# Fitting a minibinder to a phycobilisome protein

The surface this binder covers is built mostly from helices, with stretches of nonpolar side chains bordered by charged ones. It belongs to a phycobilisome protein from Cyanobacteriota. The 63-residue binder meets it with two helices, two strands and their connecting loops.

Target sequence: MHPKLETLFEEAENRYLKPEELTVLSQYVESLPERLEVYRQIRDREIDIMQTVADRLTAQFPQESKDTLERSIKNALLMLRYCAMAMLLNDEAFVKERLLGWLAQSIQTYKTQPIDSALYKLLNQQLAQSLTAKQINLLKPALVLAQTSLLKLEGASEPKS

Starting binder: MSKEEKLKLAEEFFEILQEMNSSSEKSIRLSGDGPFQIELQSPFDNDFTDKTYKKFLKIILLV

Folding the sequences together gives this model.
């Protein structure tokens, strides 16, 4: 749960919340029907989306080993699934805590940054064809956090240039 | 949102949390080979679903 929402929830057990505080919780609750729909769309389409991405990635890297491409595709599907979960829970820390450490290690170990960069561009294109702009905006905070962190392993928030 | 709509939303949310807490296996093909398998294991422990649901239910009904 987003730290701001968590804090307000804990305060509500001890006091009446102010109108501004109730508005923060209300905005999240009002977004839940669309967040659930986005999650369902990803759940139902993730394999078709990733199959298209896998086909195009293979065409872009015809000399790469099957094992290398399979590893990047598996990791990208896990990333997409975890981003959808983080979007639903409104909890970007979920992606950081459960995914990025070991996935960043995999990219660093196997040196797949060029492949993963191409993969994430292809994935983003497929998501844009499958979801509305409003739906993409719900998913984007988690998705951008994950993709920028993984492609810039030490400097996702660090380098200015 | 009416109370009935909120309770339905909470039920849908709970169903999705239960699904998140399950494992699945998916298959993807590469270039004419047979499919390779991807196992999607639950990222959560047994307590996560219940704790998360109780918290979100309270929030949904609070507002």
């Amino acid at each position: 749960m987003h730290p701001k929402l968590e804090t307000l929830f804990e305060e509500a057990e001890n006091r009446y919340l102010k109108p501004e505080e109730l508005t923060v919780l209300s905005q999240y609750v009002e977004s839940l029907p669309e967040r659930l729909e986005v999650y369902r769309q990803i759940r139902d389409r993730e394999i078709d989306i990733m199959q298209t991405v896998a086909d195009r990635l293979t065409a872009q890297f015809p000399q790469e080993s099957k094992d290398t491409l399979e590893r990047s595709i598996k990791n990208a599907l896990l990333m997409l699934r975890y981003c959808a979960m983080a979007m639903l829970l409104n909890d970007e820390a979920f992606v950081k805590e459960r995914l990025l450490g070991w996935l960043a290690q995999s990219i660093q170990t196997y040196k797949t940054q060029p492949i993963d960069s191409a993969l994430y561009k292809l994935l983003n294109q497929q998501l844009a064809q499958s979801l509305t702009a409003k739906q993409i905006n719900l998913l984007k905070p988690a998705l951008v956090l994950a993709q920028t962190s993984l492609l810039k392993l030490e400097g996702a928030s660090e380098p200015k240039s | 949102m009416s109370k009935e709509e909120k309770l339905k939303l909470a039920e849908e949310f709970f169903e999705i949390l239960q699904e998140m807490n399950s494992s699945s296996e998916k298959s993807i093909r590469l270039s004419g080979d047979g499919p390779f398998q991807i196992e999607l294991q639950s990222p959560f422990d047994n307590d996560f679903t219940d704790k998360t649901y109780k918290k979100f239910l309270k929030i949904i009904l609070l507002v």

Every structure and outcome here reflects how a computer model sees the interface, and none is a laboratory measurement. Each variant is made from, and compared with, the best design so far, which at first is the starting binder. Changes always refer to binder residues.

## 1. M20R

Is the M20R variant predicted to bind more or less avidly than the starting design?

Less avidly. In the binder's first helix, M20 rests against target Y39 and M85, whereas arginine finds no steady partner. Binder L9, F13 and I16 also lose contacts. A flexible, nonpolar methionine probably suits this patch better than a charged group does. M20 stays.

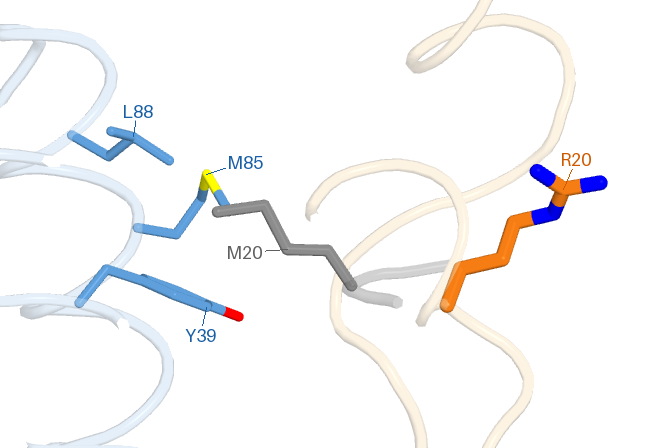
M20R near target Y39, M85 and L88, with the old side chain gray, the new one orange and target residues blue. These views use one predicted model apiece and draw its polar contacts as dashes; some don't hold up in repeat predictions, and the text doesn't count them.

## 2. D33S/F48A

Is D33S/F48A a predicted improvement over the best design so far?

No, it is on par. Loop residue D33 forms a salt bridge with target K66; serine keeps the contact without the charge. In the second helix, F48 only grazes target L89, and alanine has no steady contact. Neither original side chain seems essential here, but the pair of changes is not kept.

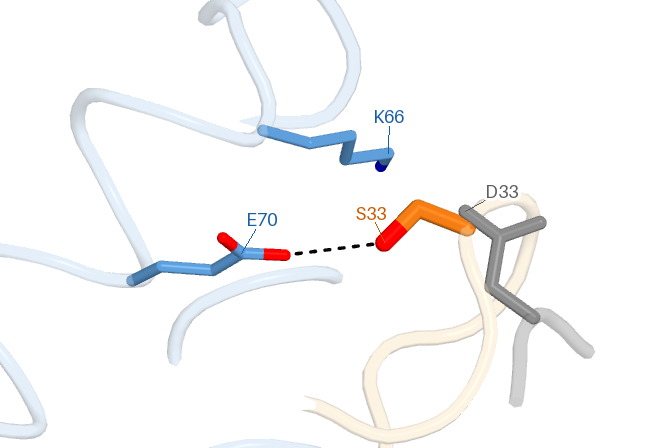
D33S beside target K66 and E70.

## 3. P43V

With P43V, would the binder be expected to hold the target more firmly?

No, less firmly. Valine touches the same target residues as the loop proline, Y82, M85 and F94, but the backbone hydrogen bond to target R98 disappears. Proline's ring restricts the backbone and may hold this loop in position for that bond. P43 is retained.

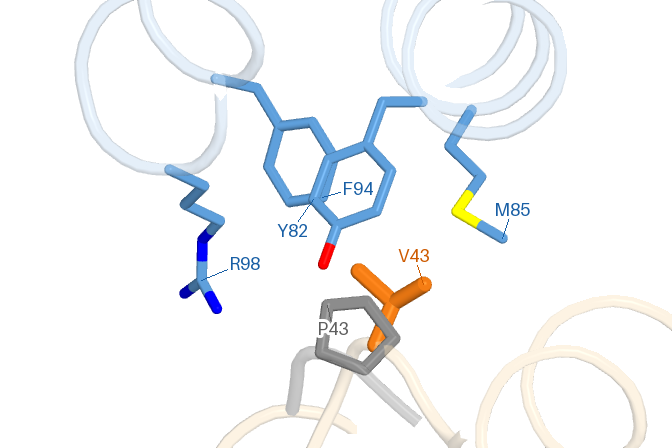
P43V with target Y82, M85, F94 and R98.

## 4. F13H/K55Y

What does F13H/K55Y do to predicted recognition of the target?

Recognition suffers badly. F13, in the first helix, lies against target L32 and L88, and the more polar histidine keeps only L88. In the second helix, K55 touches target M1 and F9 and forms a salt bridge with E6; tyrosine merely rests against E6. Lost nonpolar contact and lost charge pairing could both matter. Neither change is kept.

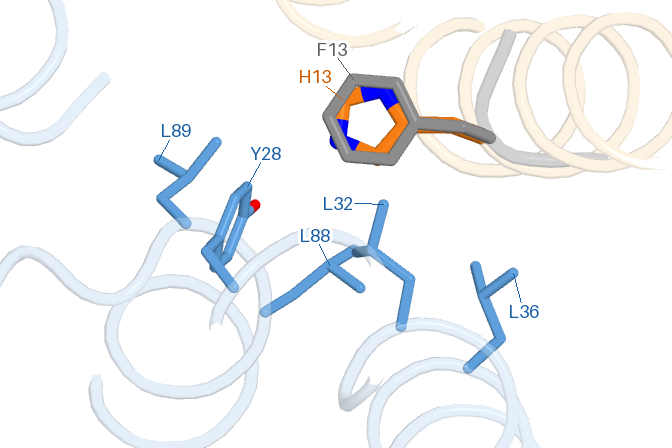
F13H among target Y28, L32, L36, L88 and L89.

## 5. F36R/F56G

Should F36R/F56G bind more or less avidly, according to the prediction?

More avidly. On the second strand, F36 lies against target E70, I73 and K74. Arginine instead touches K66 and E70 and forms salt bridges with D67 and E70, a plausible match for this acidic spot. In the second helix, glycine gives up F56's contacts with target Y28 and L89 and hardly reaches M1.

Elsewhere, binder L17 gains contact with target M85, and binder K26 pairs with target E46. The credit cannot be divided between the two changes, and both are carried forward in the new best design so far.

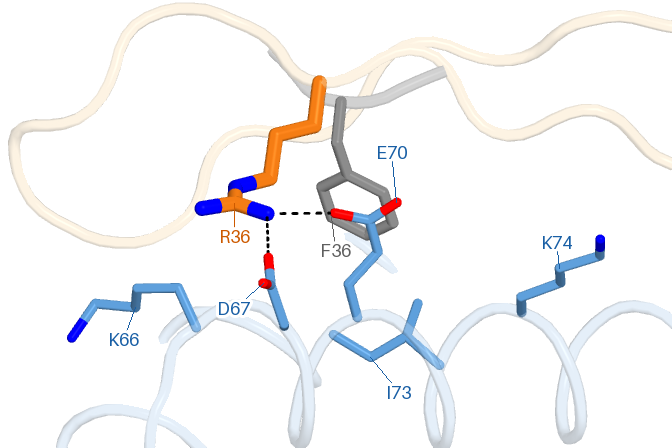
F36R with target K66, D67, E70, I73 and K74.

## 6. M20R

On this updated binder, is M20R a predicted improvement?

No, it is a step backward. Methionine lies against target Y39, A84 and M85. Arginine hydrogen-bonds to Y39 and forms a salt bridge with E46, but sits near the target's like-charged R81, while binder K26 loses its own bridge to E46. The new polar contacts apparently fail to repay these costs, and M20 stays.

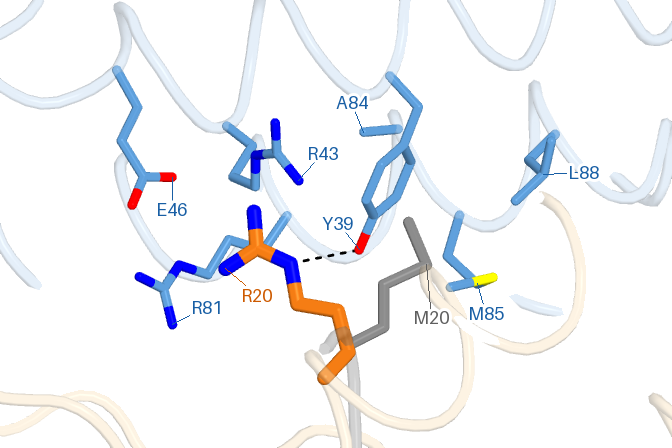
M20R near target Y39, E46, R81, A84 and M85.

## 7. L30M/V63A

Would L30M/V63A give a firmer modelled hold?

No, about as firm as before. In the loop after the first strand, methionine keeps L30's contact with target K66 and trades E70 for L69 and I73. At the binder's tail, the smaller alanine still touches target L25 and V29 but loses S26. Both sites remain nonpolar, which may explain the tolerance. Neither change is adopted.

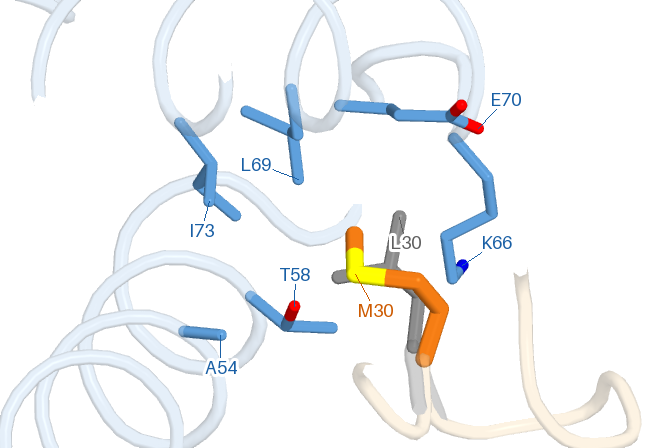
L30M near target K66, L69, E70 and I73.

## 8. P43V

How does P43V affect predicted recognition in the current design?

Recognition looks essentially the same. Here the loop proline touches only target Y82, and valine adds F94. Unlike in variant 3, there is no hydrogen bond to target R98 to lose, which may explain the different result. P43 stays.

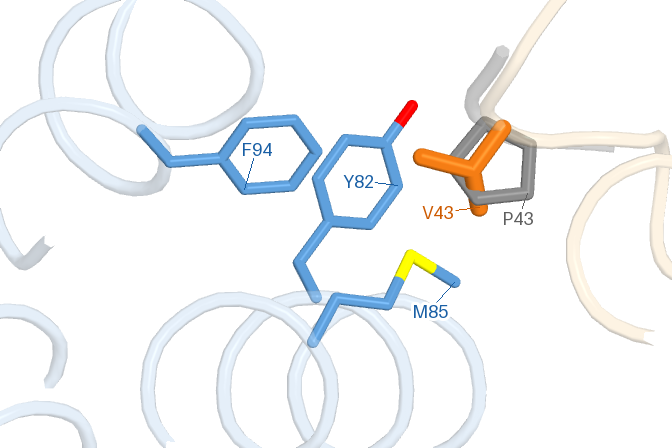
P43V beside target Y82, M85 and F94.

## 9. I38L

Is the I38L variant expected to bind more or less avidly?

Equally avidly. On the second strand, either isomer lies against target E70 and K74, probably along the hydrocarbon portions of their side chains. The position of the branch seems to matter little here. I38 is retained.

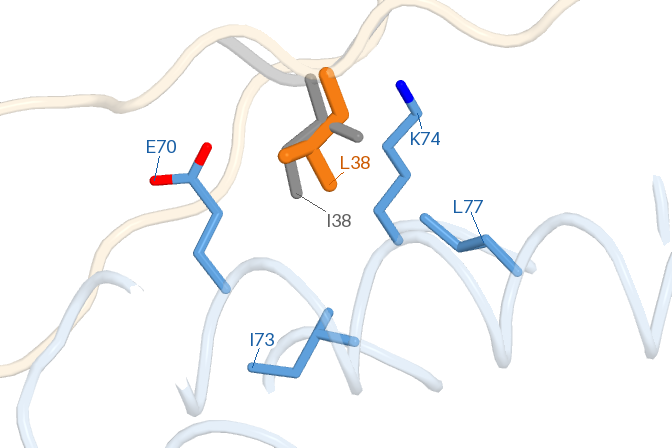
I38L with target E70, I73, K74 and L77.

## 10. M20R/F44V

Does the model rate M20R/F44V as an improvement?

No, it is on par. Arginine loses methionine's contact with target A84 and sits near R81, but hydrogen-bonds to Y39 and still touches M85. In the loop, valine preserves F44's contacts with target M85 and F94. Unlike M20R alone, this variant keeps position 20 against M85, so the smaller valine may help accommodate arginine. Neither change is carried forward.

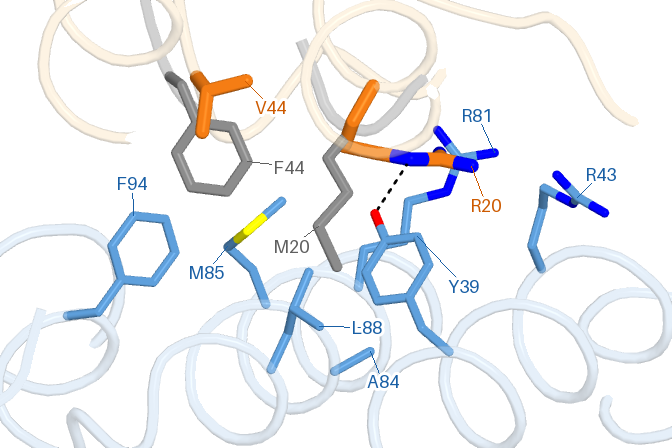
M20R and F44V near target Y39, R81, A84, M85 and F94.

## 11. S22L/R36K

Would the predicted grip be firmer with S22L/R36K?

No, less firm. Loop residue S22 just brushes target R81, and leucine makes no steady contact. Lysine at 36 keeps the salt bridge with target E70 but loses the one with D67 and the contact with K66. Arginine's broad charged end may span the two acids better, although S22L could share the blame. Both changes are dropped.

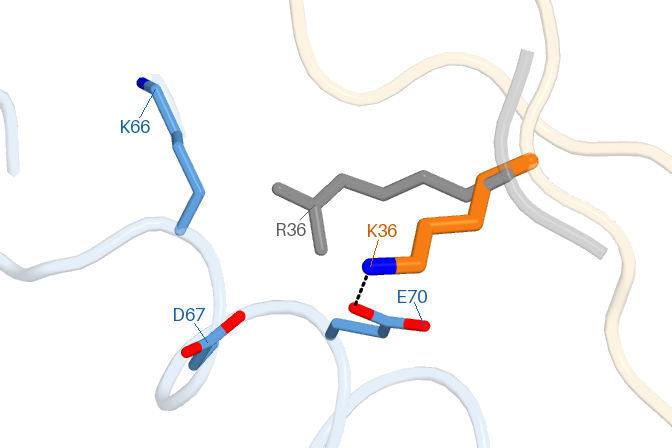
R36K beside target K66, D67 and E70.

## 12. S22N

What is the predicted effect of S22N on recognition?

Recognition is essentially unchanged. Serine's marginal contact with target R81 gives way to an asparagine with no steady partner. This loop side chain seems to contribute little in this design, and S22 stays.

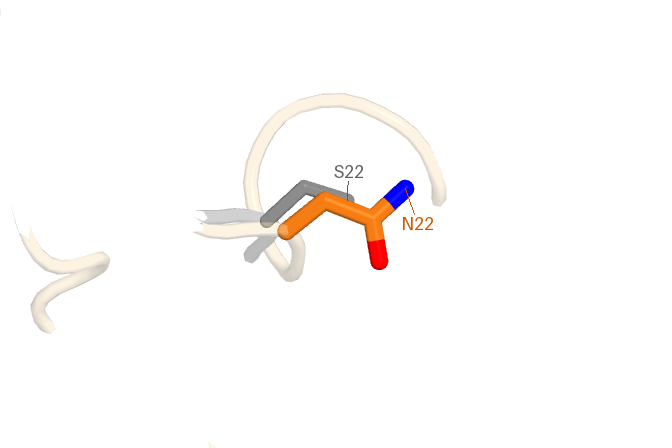
S22N, with no target residue close enough to be drawn.

## 13. F13M/P43N

Does F13M/P43N bind more or less avidly in the model?

Far less avidly. F13 sits against target L32, L88 and L89, while methionine only skims Y28, L36 and L89. Asparagine at 43 replaces proline's nonpolar contact with target Y82 by a backbone hydrogen bond. Both large setbacks so far remove F13, suggesting that its broad ring matters, though each includes a second change. Neither change is kept.

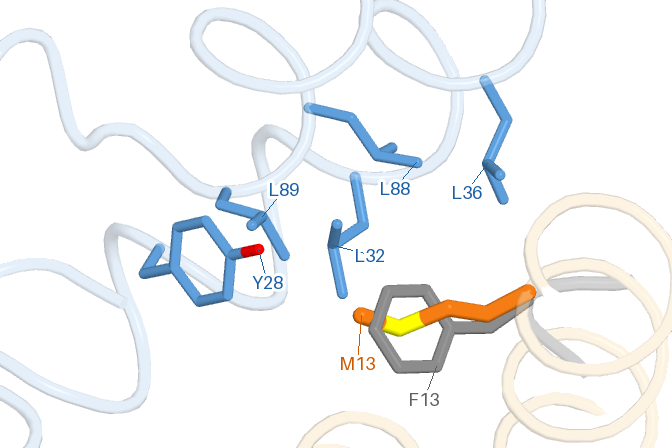
F13M among target Y28, L32, L36, L88 and L89.

## 14. R36H

Is R36H predicted to improve on the best design so far?

No, it is a step backward. Histidine, shorter and usually uncharged, scarcely reaches target E70 and forms neither of arginine's salt bridges with D67 and E70. As a lone change, it supports the inference that this strand position benefits from a long, positive side chain. R36 stays.

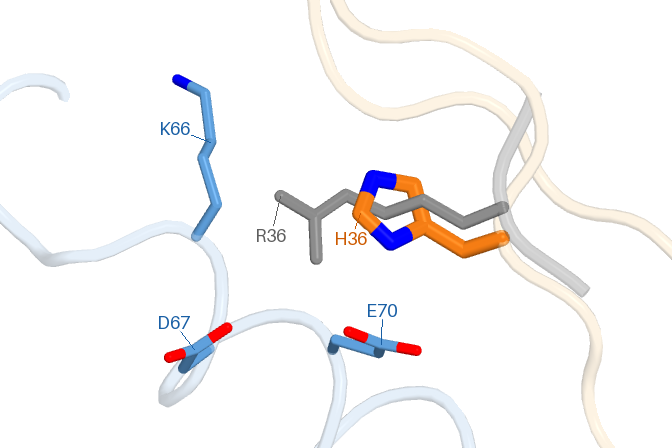
R36H near target K66, D67 and E70.

## 15. L40I

With L40I, would the computed hold on the target be firmer?

Yes, firmer. On the second strand, L40 touches target L77, L78 and R81; isoleucine keeps both leucines and exchanges R81 for K74. Target R81 gains a backbone hydrogen bond from binder M20 and a contact with binder P43, while binder E19 hydrogen-bonds to target Y39.

Isoleucine branches close to the backbone, which suits strands, and its shape may let neighboring residues settle around R81. L40I joins F36R/F56G in the best design so far.

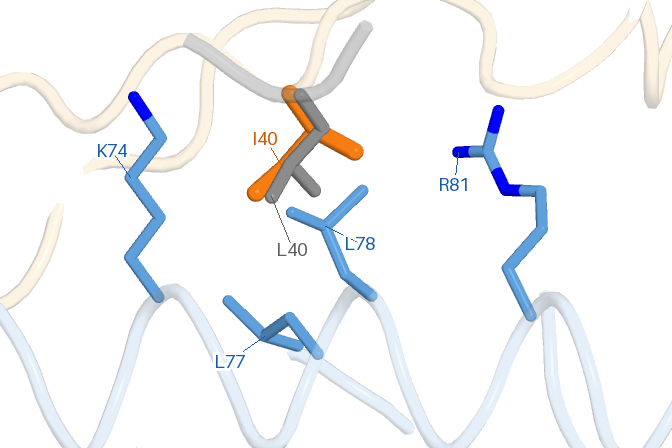
L40I with target K74, L77, L78 and R81.

## 16. I38L

With I40 in place, how does I38L affect predicted recognition?

Recognition looks much the same. Leucine again matches isoleucine's contacts with target E70 and K74. Binder E39 gains a backbone hydrogen bond to target K74, without a clear benefit. I38 stays.

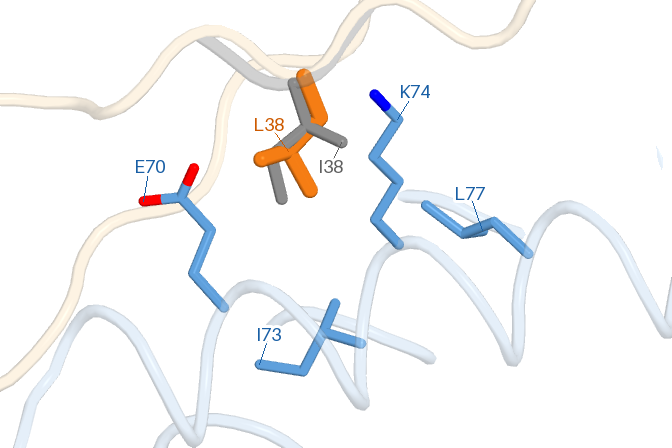
I38L beside target E70, I73, K74 and L77.

## 17. E19S/I40L

Is E19S/I40L predicted to bind more or less avidly?

Less avidly. In the first helix, E19 hydrogen-bonds to target Y39 and forms a salt bridge with R43; the short, neutral serine manages only a hydrogen bond to R43. Leucine at 40 moves back from target K74 to R81, and binder M20 and S22 lose their backbone hydrogen bonds to R81. This fits variant 15, but leaves the cost of E19S itself uncertain. Both changes are rejected.

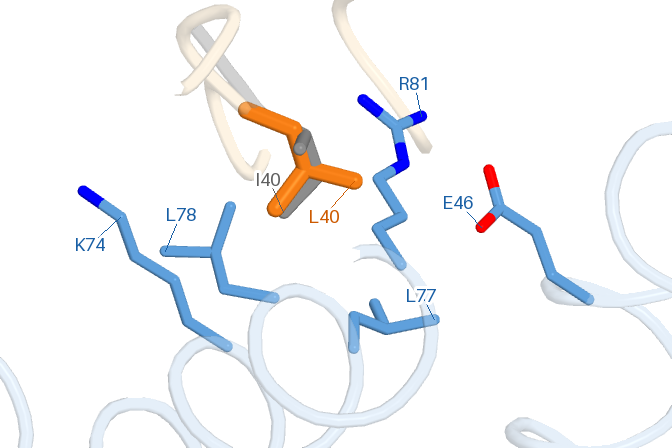
I40L near target K74, L77, L78 and R81.

## 18. L30I

Does L30I count as an improvement in the prediction?

No, it is a step backward. In this loop, isoleucine keeps leucine's contacts with target K66 and E70 and adds L69 and I73, so the local contacts do not explain the result. Elsewhere, binder M20 and S22 lose their backbone hydrogen bonds to target R81, and binder R36 lies less closely against target E70. A shift in the binder's seating may outweigh the gains. L30 stays.

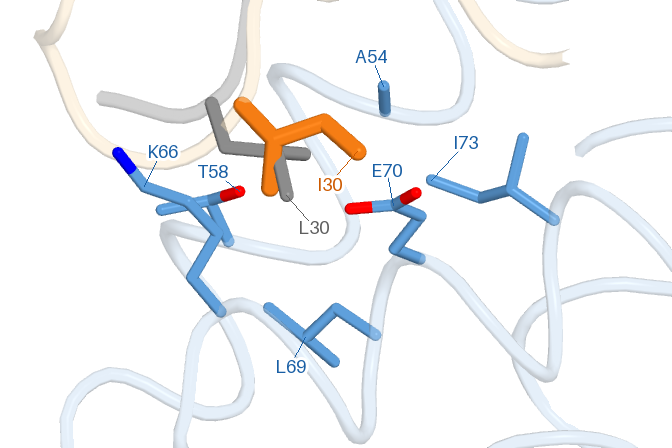
L30I near target K66, L69, E70 and I73.

## 19. E12D

Would E12D be expected to hold the target more firmly?

No, about as firmly. In the first helix, aspartate preserves glutamate's salt bridge with target R40 despite being one carbon shorter. Either acid appears to reach, and E12 is retained.

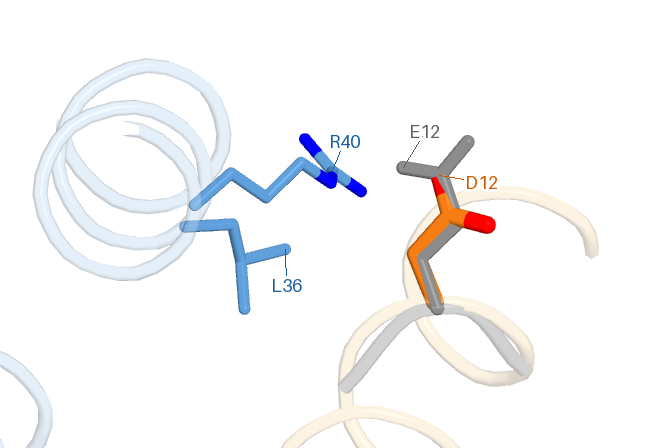
E12D beside target L36 and R40.

## What this target wants from a binder

The best design overall is variant 15, carrying F36R/F56G/L40I. It is predicted to bind better than the starting design, and the model is confident in its interface.

Final binder: MSKEEKLKLAEEFFEILQEMNSSSEKSIRLSGDGPRQIEIQSPFDNDFTDKTYKKGLKIILLV

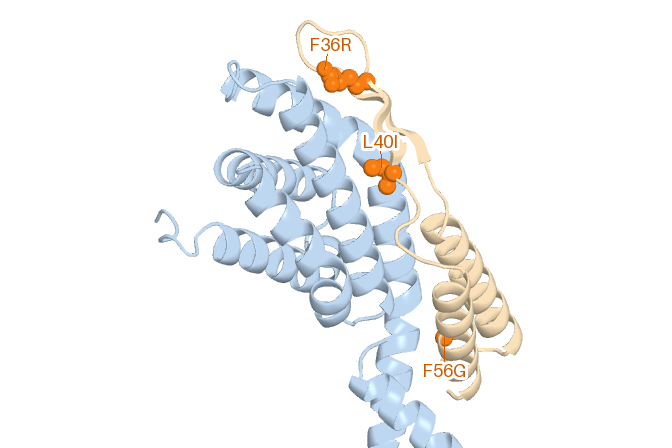
The final complex, with the target pale blue, the binder pale orange and the side chains that differ from the start as orange spheres.

The predictions favor nonpolar side chains over the target's nonpolar patches. Binder F13 covers target L32, L88 and L89, and binder M20 covers Y39, A84 and M85. Isoleucine is preferred to leucine at binder position 40, against target K74, L77 and L78. Binder L9, I16, I59 and I60 extend the nonpolar contact, though they are untested, and G56 is assessed only together with R36.

Around these patches, the predictions favor complementary charges, most clearly binder R36 facing target D67 and E70. Binder E19 pairs with target R43, and binder K55 with target E6, although neither is changed alone. Either acid serves at binder position 12, and either leucine or isoleucine at 38.

The models argue against replacing the binder's F13 ring, introducing arginine at 20 on its own, or putting histidine at 36 or isoleucine at 30. They also caution against disturbing the backbone hydrogen bonds to target R81, since extra contacts at one site need not improve the predicted fit of the whole binder.